# Tuning a nanobody against an SGNH/GDSL hydrolase

The target is an SGNH/GDSL hydrolase family protein from an uncultured Psychroserpens species. The site joins two stretches of its surface: a largely hydrophobic loop running into a helix, and a more polar loop carrying a phenylalanine. All structures and outcomes here are computed, and none has been tested experimentally.

Target sequence: MKTIRLISSIFILLVISCTPNSSFEYSLSTDSSEQPDDSFDPNASYNILFVGNSLTYYNNLPGLVKEEAATRGIIINTRMLASSNYAIVDHWAEGEVQTLISSGIYDFVVIQQGPSSLEFGFNMLVNSGADYANLCQANNTRLAYYMVWPALVYYHTFDNVIANYTAAAEANNAILCPVGRRWKEHFDQTNDFSYYDPDGFHPSFEGSRFAAEVIVQSLNLQ

Starting nanobody: QVQLQESGGGLVQAGGSLRLSCAASGRNFKILLMGWYRQAPGKERELVATIIIPGDKVYADSVRGRFTIARDNAKNTVYLQMNSLNPEDTAVYYCNAYATKPGKGKLTEYWGQGTQVTVSS

The predicted pose of the binder on its target:
Amino acid sequence: MKTIRLISSIFILLVISCTPNSSFEYSLSTDSSEQPDDSFDPNASYNILFVGNSLTYYNNLPGLVKEEAATRGIIINTRMLASSNYAIVDHWAEGEVQTLISSGIYDFVVIQQGPSSLEFGFNMLVNSGADYANLCQANNTRLAYYMVWPALVYYHTFDNVIANYTAAAEANNAILCPVGRRWKEHFDQTNDFSYYDPDGFHPSFEGSRFAAEVIVQSLNLQ
Amino acid sequence: QVQLQESGGGLVQAGGSLRLSCAASGRNFKILLMGWYRQAPGKERELVATIIIPGDKVYADSVRGRFTIARDNAKNTVYLQMNSLNPEDTAVYYCNAYATKPGKGKLTEYWGQGTQVTVSS
């Protein structure tokens, strides 16, 4: 007689307990941070794809990069693929980022994940980053790493974040956008930590505007 | 401007306990985060513990399970309860804080003068 499908009822609870948000698909399909500007200017000099998480979508960082480029006389288009709590491997697993890069329309792909101060995060920056680098090379696109920062409670790990993002960009022959390093230099010189939002992790508007300046400078847009 | 004053250091036998306190004083400030660092002779200053809220704490691996950080927001005071002390805990302990002034003051880092903790074997 028969195995009861009681396991099915329990499974919904188990799946929920294993994944705090009940569905991976749910967060994917409803990301309101996905594309703030869908209209590409045909007169733009560059098309830039941003791939990351909240440290990319806070304060509309791609929009601030576009504004910063414009102050330098450079018109760019931006596209954002960013999801809360995603690492670069998560975007790769979903497949949309490969579709976007394979379109061949982007001059730069800027990738970002969490601070990555530990070995697991570093290995992901290098190994998953290699997948991005290979695909970018196949599509005449340059890969860049947006170096971020640790939360204030983990401030003592800042040098590891800098080292790991730097080494990963070198390992994959990618551009480094050293925002975190430039933040730390600012803190050391001024004792002004206001690039952090009051939650001690996400960027304030001033923090995001400075990140945009560093990114435009690092991509060496002409 | 914010000033941090540590207290509660001293000499203790191995296996003993101490409780450090750090009170923040000044005008028109709000503390975001407080913590403790320590520096032994000939060594670099290292993290001991930090706290934003009771549920958001960080400990160095060397003190996890032995030290407890707590914060009293009404008094702008952070405490470090140090249990099961050993001679390797001997150091100057520094209070650390990140604070802003009300009305869009800059978020700024502050340090105390330090308090000596000596653990004899």

Numbering is sequential along each chain, with no antibody scheme. Every residue numbered above 150 is the target's, and the rest are the binder's.

Initially, the binder's Leu33 in CDR1 and Thr50, Ile52 and Val58 in CDR2 meet target Leu152 to Tyr154. CDR3 runs along Asn191 to Ser194, with Tyr98 bridging the two stretches.

## CDR2 and CDR3 across the site

What should p.Ile53Arg, p.Thr100Tyr and p.Leu107Ile together do to binding?

Prediction: Probably strengthen it greatly, making this the running best. Ile107 keeps leucine's packing on target Phe193 and its backbone hydrogen bonds with Phe193 and Ser194. Positions 53 and 100 make no steady contact before or after. Binder Leu32 gains contact with Leu152, but that hardly explains so large a gain.

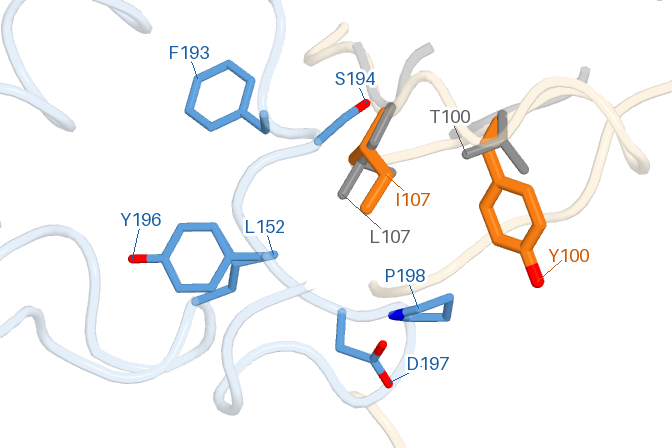
Changes p.Leu107Ile and p.Thr100Tyr near target Phe193, Ser194 and Pro198, with old side chains gray, new ones orange and target residues blue. Only one of the repeated predictions is pictured each time, with dashes for its possible hydrogen bonds; some don't hold up in repeat predictions, and the text doesn't count them.

Is binding enhanced by p.Val58Lys, p.Tyr100Phe and p.Ile107Val?

Prediction: No, it is greatly diminished, and the candidate is dropped. It cannot be placed reliably on the target. Lysine brings charge where Val58 meets Val153 and Tyr154, and valine offers Phe193 less surface than isoleucine, so either could contribute.

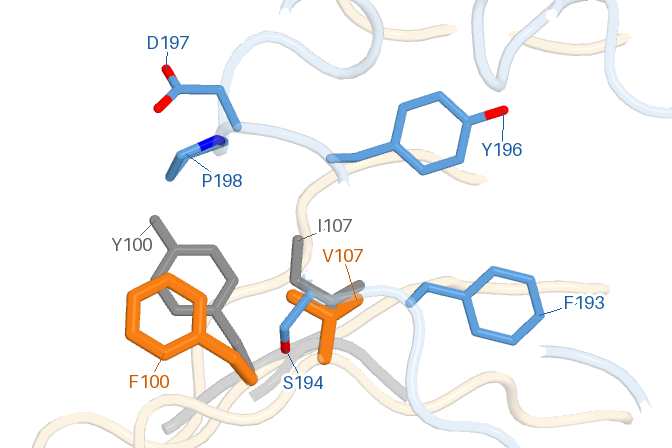
Changes p.Ile107Val and p.Tyr100Phe, laid onto the earlier pose near target Phe193 and Pro198.

How do p.Asp56Ile and p.Glu109Ile alter the interaction?

Prediction: It is greatly diminished, so the running best stands. Ile56 rests against target Val153, which aspartate only grazes, and Ile109 keeps glutamate's backbone hydrogen bond to Asn191 and contact with Phe193. Binder Leu32 leaves Leu152. These shifts explain little, though one or both positions may prefer a polar side chain.

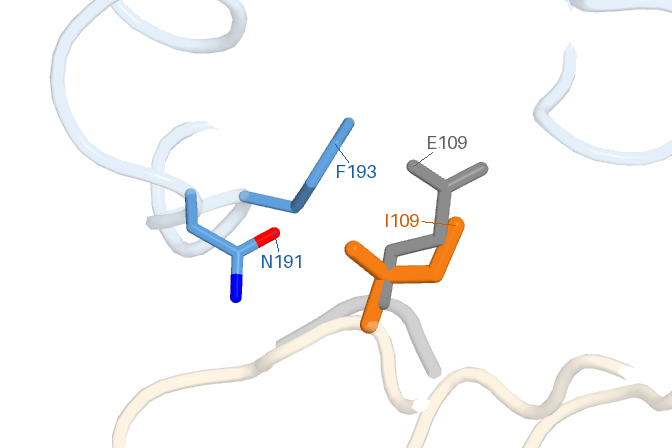
Change p.Glu109Ile beside target Asn191 and Phe193.

What is the impact of p.Ile52Asp, p.Tyr98Phe and p.Lys101Ser?

Prediction: Binding strength increases, and all three carry forward. Phe98 retains target Leu152 and Phe193 and adds Tyr155, suggesting that a ring without the hydroxyl suits this hydrophobic junction. Asp52 gives up most of isoleucine's contact with Val153, while position 101 stays off the target. Binder Tyr100 gains Pro198 as Leu32 loses Leu152. No single change can take the credit.

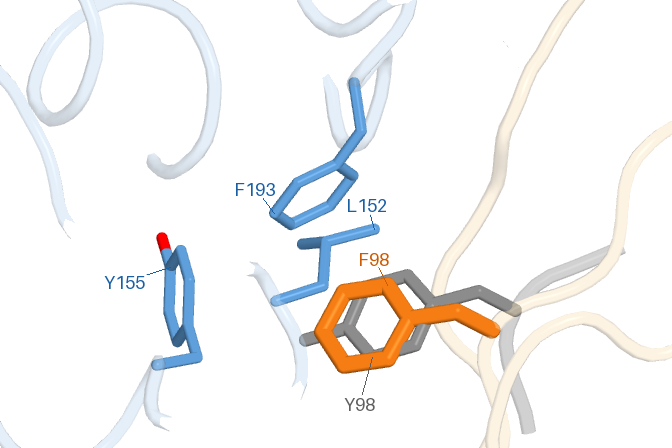
Change p.Tyr98Phe among target Leu152, Tyr155 and Phe193.

## The edge at target Asn191 and Asp192

Should the combination of p.Tyr100Arg, p.Thr108Tyr and p.Glu109Gln be avoided?

Prediction: Yes, binding drops, and the running best stays. Tyr108 lies against target Asn191 and Asp192, where threonine only brushes the loop, and Gln109 keeps glutamate's contacts. However, Arg100 largely loses Pro198, binder Gly105 loses its backbone hydrogen bond to Ser194, and Ile107 leaves Tyr196.

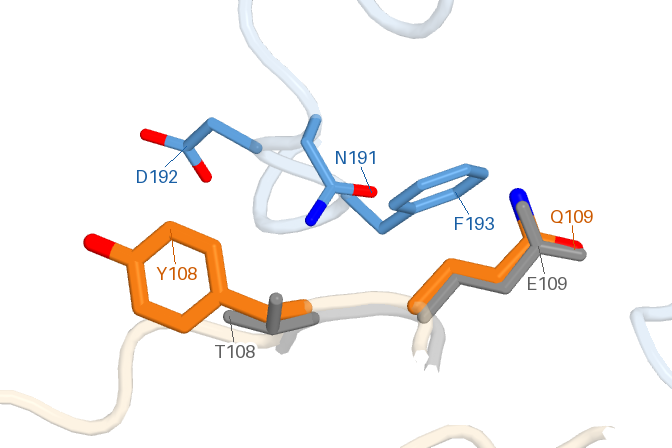
Changes p.Glu109Gln and p.Thr108Tyr beside target Asn191, Asp192 and Phe193.

Does p.Thr108Tyr alone keep, gain or lose binding?

Prediction: It likely loses binding and is set aside. Tyr108 again reaches target Asp192, and the bond from Gly105 to Ser194 again disappears. The bulky ring may win its own contact by displacing the nearby CDR3 backbone.

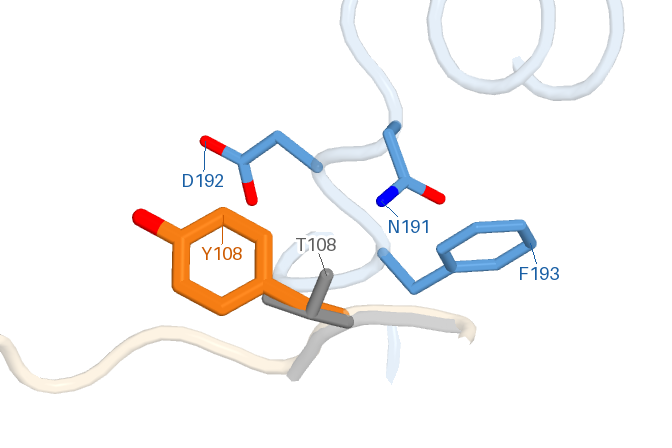
Change p.Thr108Tyr beside target Asn191, Asp192 and Phe193.

## The patch from target Leu152 to Tyr154

What would you expect from p.Leu33Thr with p.Thr108Ser?

Prediction: Probably much weaker binding, so neither is kept. No dependable pose emerges. Leu33 covers target Leu152 and Val153, whereas Thr108 makes only glancing contact, so a polar hydroxyl at 33 is the likelier culprit, though it is not tested alone.

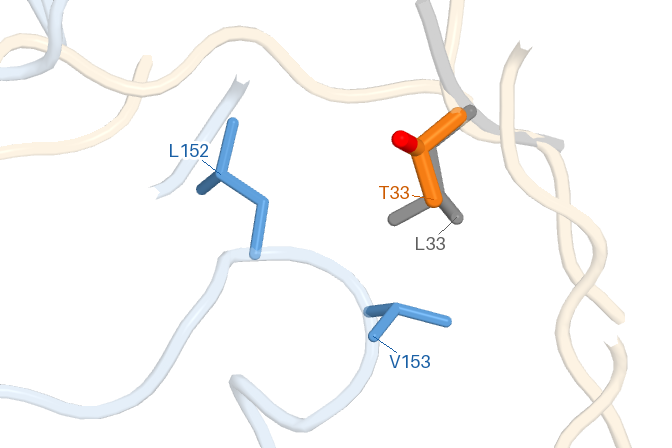
Change p.Leu33Thr, laid onto the earlier pose beside target Leu152 and Val153.

Do p.Asp56Glu and p.Glu109Gln enhance binding?

Prediction: Yes, and this becomes the running best. Where Asp56 only skims target Val153, Glu56 touches Tyr154 and hydrogen bonds to it, plausibly because its extra methylene adds reach. Binder Asp52 also settles against Val153. Gln109 preserves the contact with Phe193 and the backbone bond to Asn191, neither of which requires a charge.

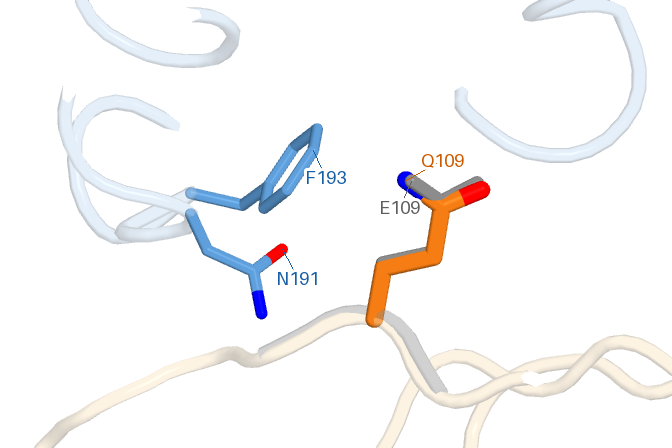
Change p.Glu109Gln beside target Asn191 and Phe193.

How does p.Leu33Val alter the interaction?

Prediction: It is enhanced, and Val33 joins the running best. Valine touches target Leu152 and Val153 just as leucine does, so the contacts alone do not explain the gain. A shorter, less flexible side chain that remains hydrophobic may fit more comfortably.

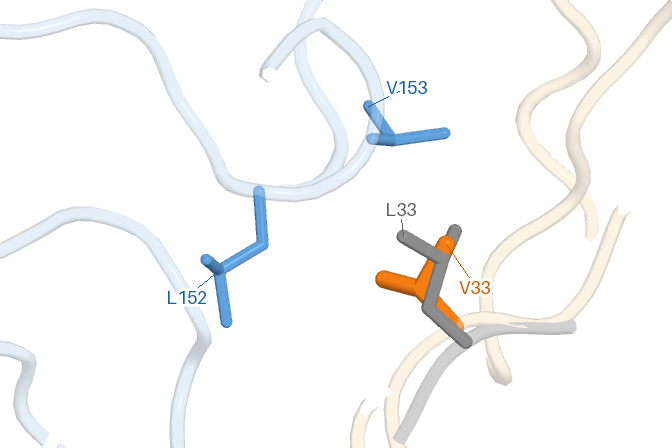
Change p.Leu33Val against target Leu152 and Val153.

## CDR1, CDR3 and the loop through target Pro198

What impact do p.Val33Pro, p.Tyr100Glu and p.Lys106Ser have?

Prediction: Binding strength decreases sharply, and all three are discarded. Without a trustworthy pose, the cause is uncertain. Proline could distort the backbone facing target Leu152 and Val153, and glutamate replaces the ring on Pro198 with a charge. Lys106 has only faint contacts with Asp192 and Ser194 to lose.

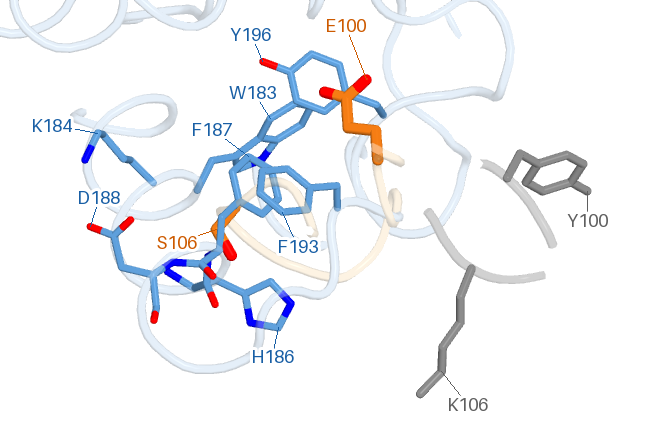
Changes p.Tyr100Glu and p.Lys106Ser, laid onto the earlier pose near target Phe187, Phe193 and Tyr196.

Should p.Leu32Phe with p.Ile107Asn be avoided?

Prediction: Yes, binding drops steeply, leaving the running best unchanged. The candidate finds no convincing placement. Leu32 by now rests on target Pro198, where phenylalanine might crowd it. Asparagine could still make Ile107's backbone bonds, but its amide seems a poor partner for Phe193 and Tyr196.

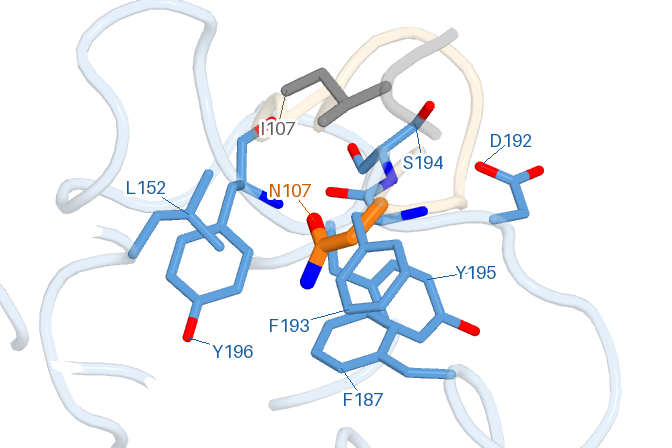
Change p.Ile107Asn, laid onto the earlier pose near target Phe193, Ser194 and Tyr196.

With p.Val58Gln, p.Lys106Tyr and p.Ile107Tyr, is binding kept, gained or lost?

Prediction: Some is likely lost, so none carries forward. Gln58 still meets target Tyr154, and Tyr106 engages Asp192 and Ser194 more fully than lysine. Tyr107 keeps the backbone bond with Phe193 but trades isoleucine's other contacts for Leu152 and Pro198, including a hydrogen bond to Pro198's backbone. Binder Leu32 shifts from Pro198 to Leu152 and Val153, Val33 loses Leu152, and Thr50 loses its bond to Val153's backbone. The new contacts apparently fail to repay this rearrangement.

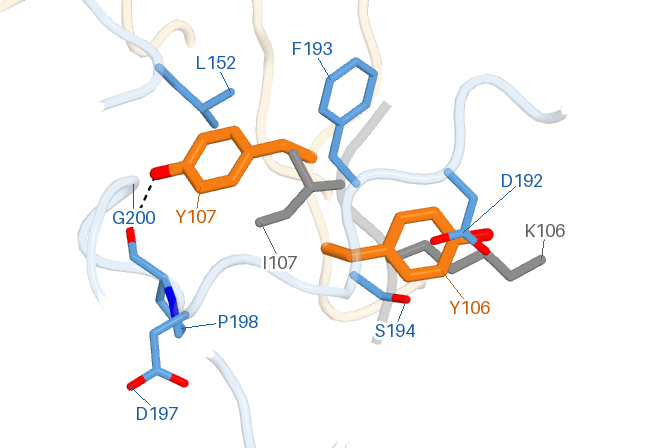
Changes p.Ile107Tyr and p.Lys106Tyr near target Leu152, Asp192, Phe193 and Pro198.

Is binding enhanced by p.Thr108Asn?

Prediction: No, it is essentially unaltered, and Thr108 stays. Asparagine replaces threonine's light touch with a hydrogen bond to the backbone of target Asn191. Such a bond may merely replace one with water.

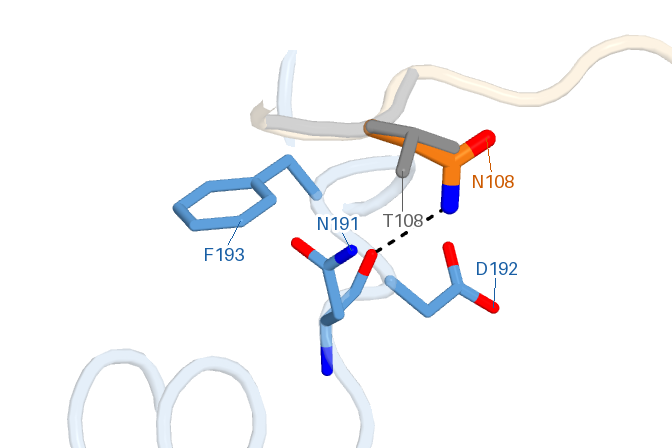
Change p.Thr108Asn beside target Asn191, Asp192 and Phe193.

How do p.Leu32Arg, p.Pro54Leu and p.Tyr100Phe alter the interaction?

Prediction: It is greatly diminished, and the candidate is dropped. Arg32 and Phe100 both stay on target Pro198, with arginine adding a hydrogen bond to its backbone, while position 54 remains out of steady contact. However, binder Gly105 and Ile107 lose their bonds to Ser194, and Ile107 swaps Tyr196 for Leu152. A displaced CDR3 may account for the loss.

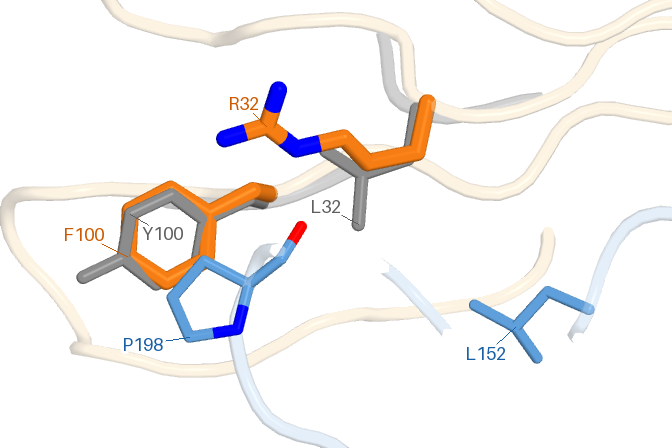
Changes p.Leu32Arg and p.Tyr100Phe near target Leu152 and Pro198.

## The whole interface

The overall best is the candidate that introduces p.Leu33Val. It also carries p.Ile52Asp, p.Ile53Arg, p.Asp56Glu, p.Tyr98Phe, p.Thr100Tyr, p.Lys101Ser, p.Leu107Ile and p.Glu109Gln. Its interface is confidently modelled, and its predicted binding is far better than the starting design's.

Final sequence: QVQLQESGGGLVQAGGSLRLSCAASGRNFKILVMGWYRQAPGKERELVATIDRPGEKVYADSVRGRFTIARDNAKNTVYLQMNSLNPEDTAVYYCNAFAYSPGKGKITQYWGQGTQVTVSS

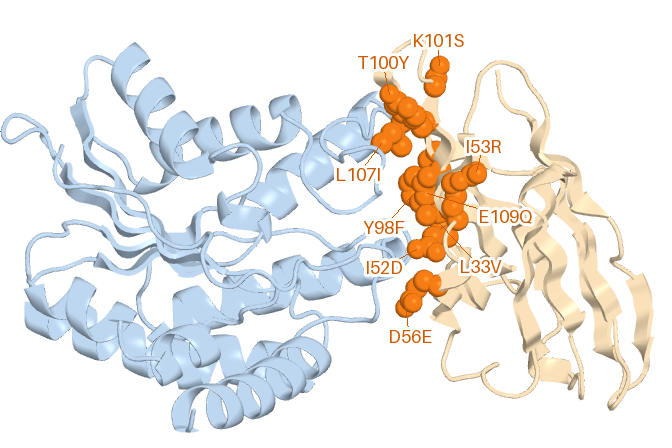
The final complex, with the target pale blue, the binder pale orange and side chains that differ from the start as orange spheres.

## What this target wants from a binder

The predictions favor a hydrophobic center: binder Val33 on target Leu152 and Val153, Phe98 between Leu152, Tyr155 and Phe193, and Ile107 against Phe193 and Tyr196. Of these, only valine's benefit is shown in isolation. Around them, binder Leu32 and Tyr100 cover Pro198, Val58 meets Tyr154, and framework Tyr37 and Leu47 meet His156.

They also favor polar side chains at Thr50, bonded to target Val153's backbone, and Glu56, reaching Tyr154. CDR3 holds Asn191, Phe193 and Ser194 through the backbones of Gly105, Ile107 and Gln109, and every candidate seen to lose a bond to Ser194 fares worse.

They disfavor tyrosine at binder position 108. Less certainly, because the changes come in groups, they argue against threonine or proline at 33, replacing Leu32 or Tyr100, and a smaller, polar or aromatic substitute for Ile107. In these models, an extra contact is a poor trade when it disturbs CDR3's backbone bonds.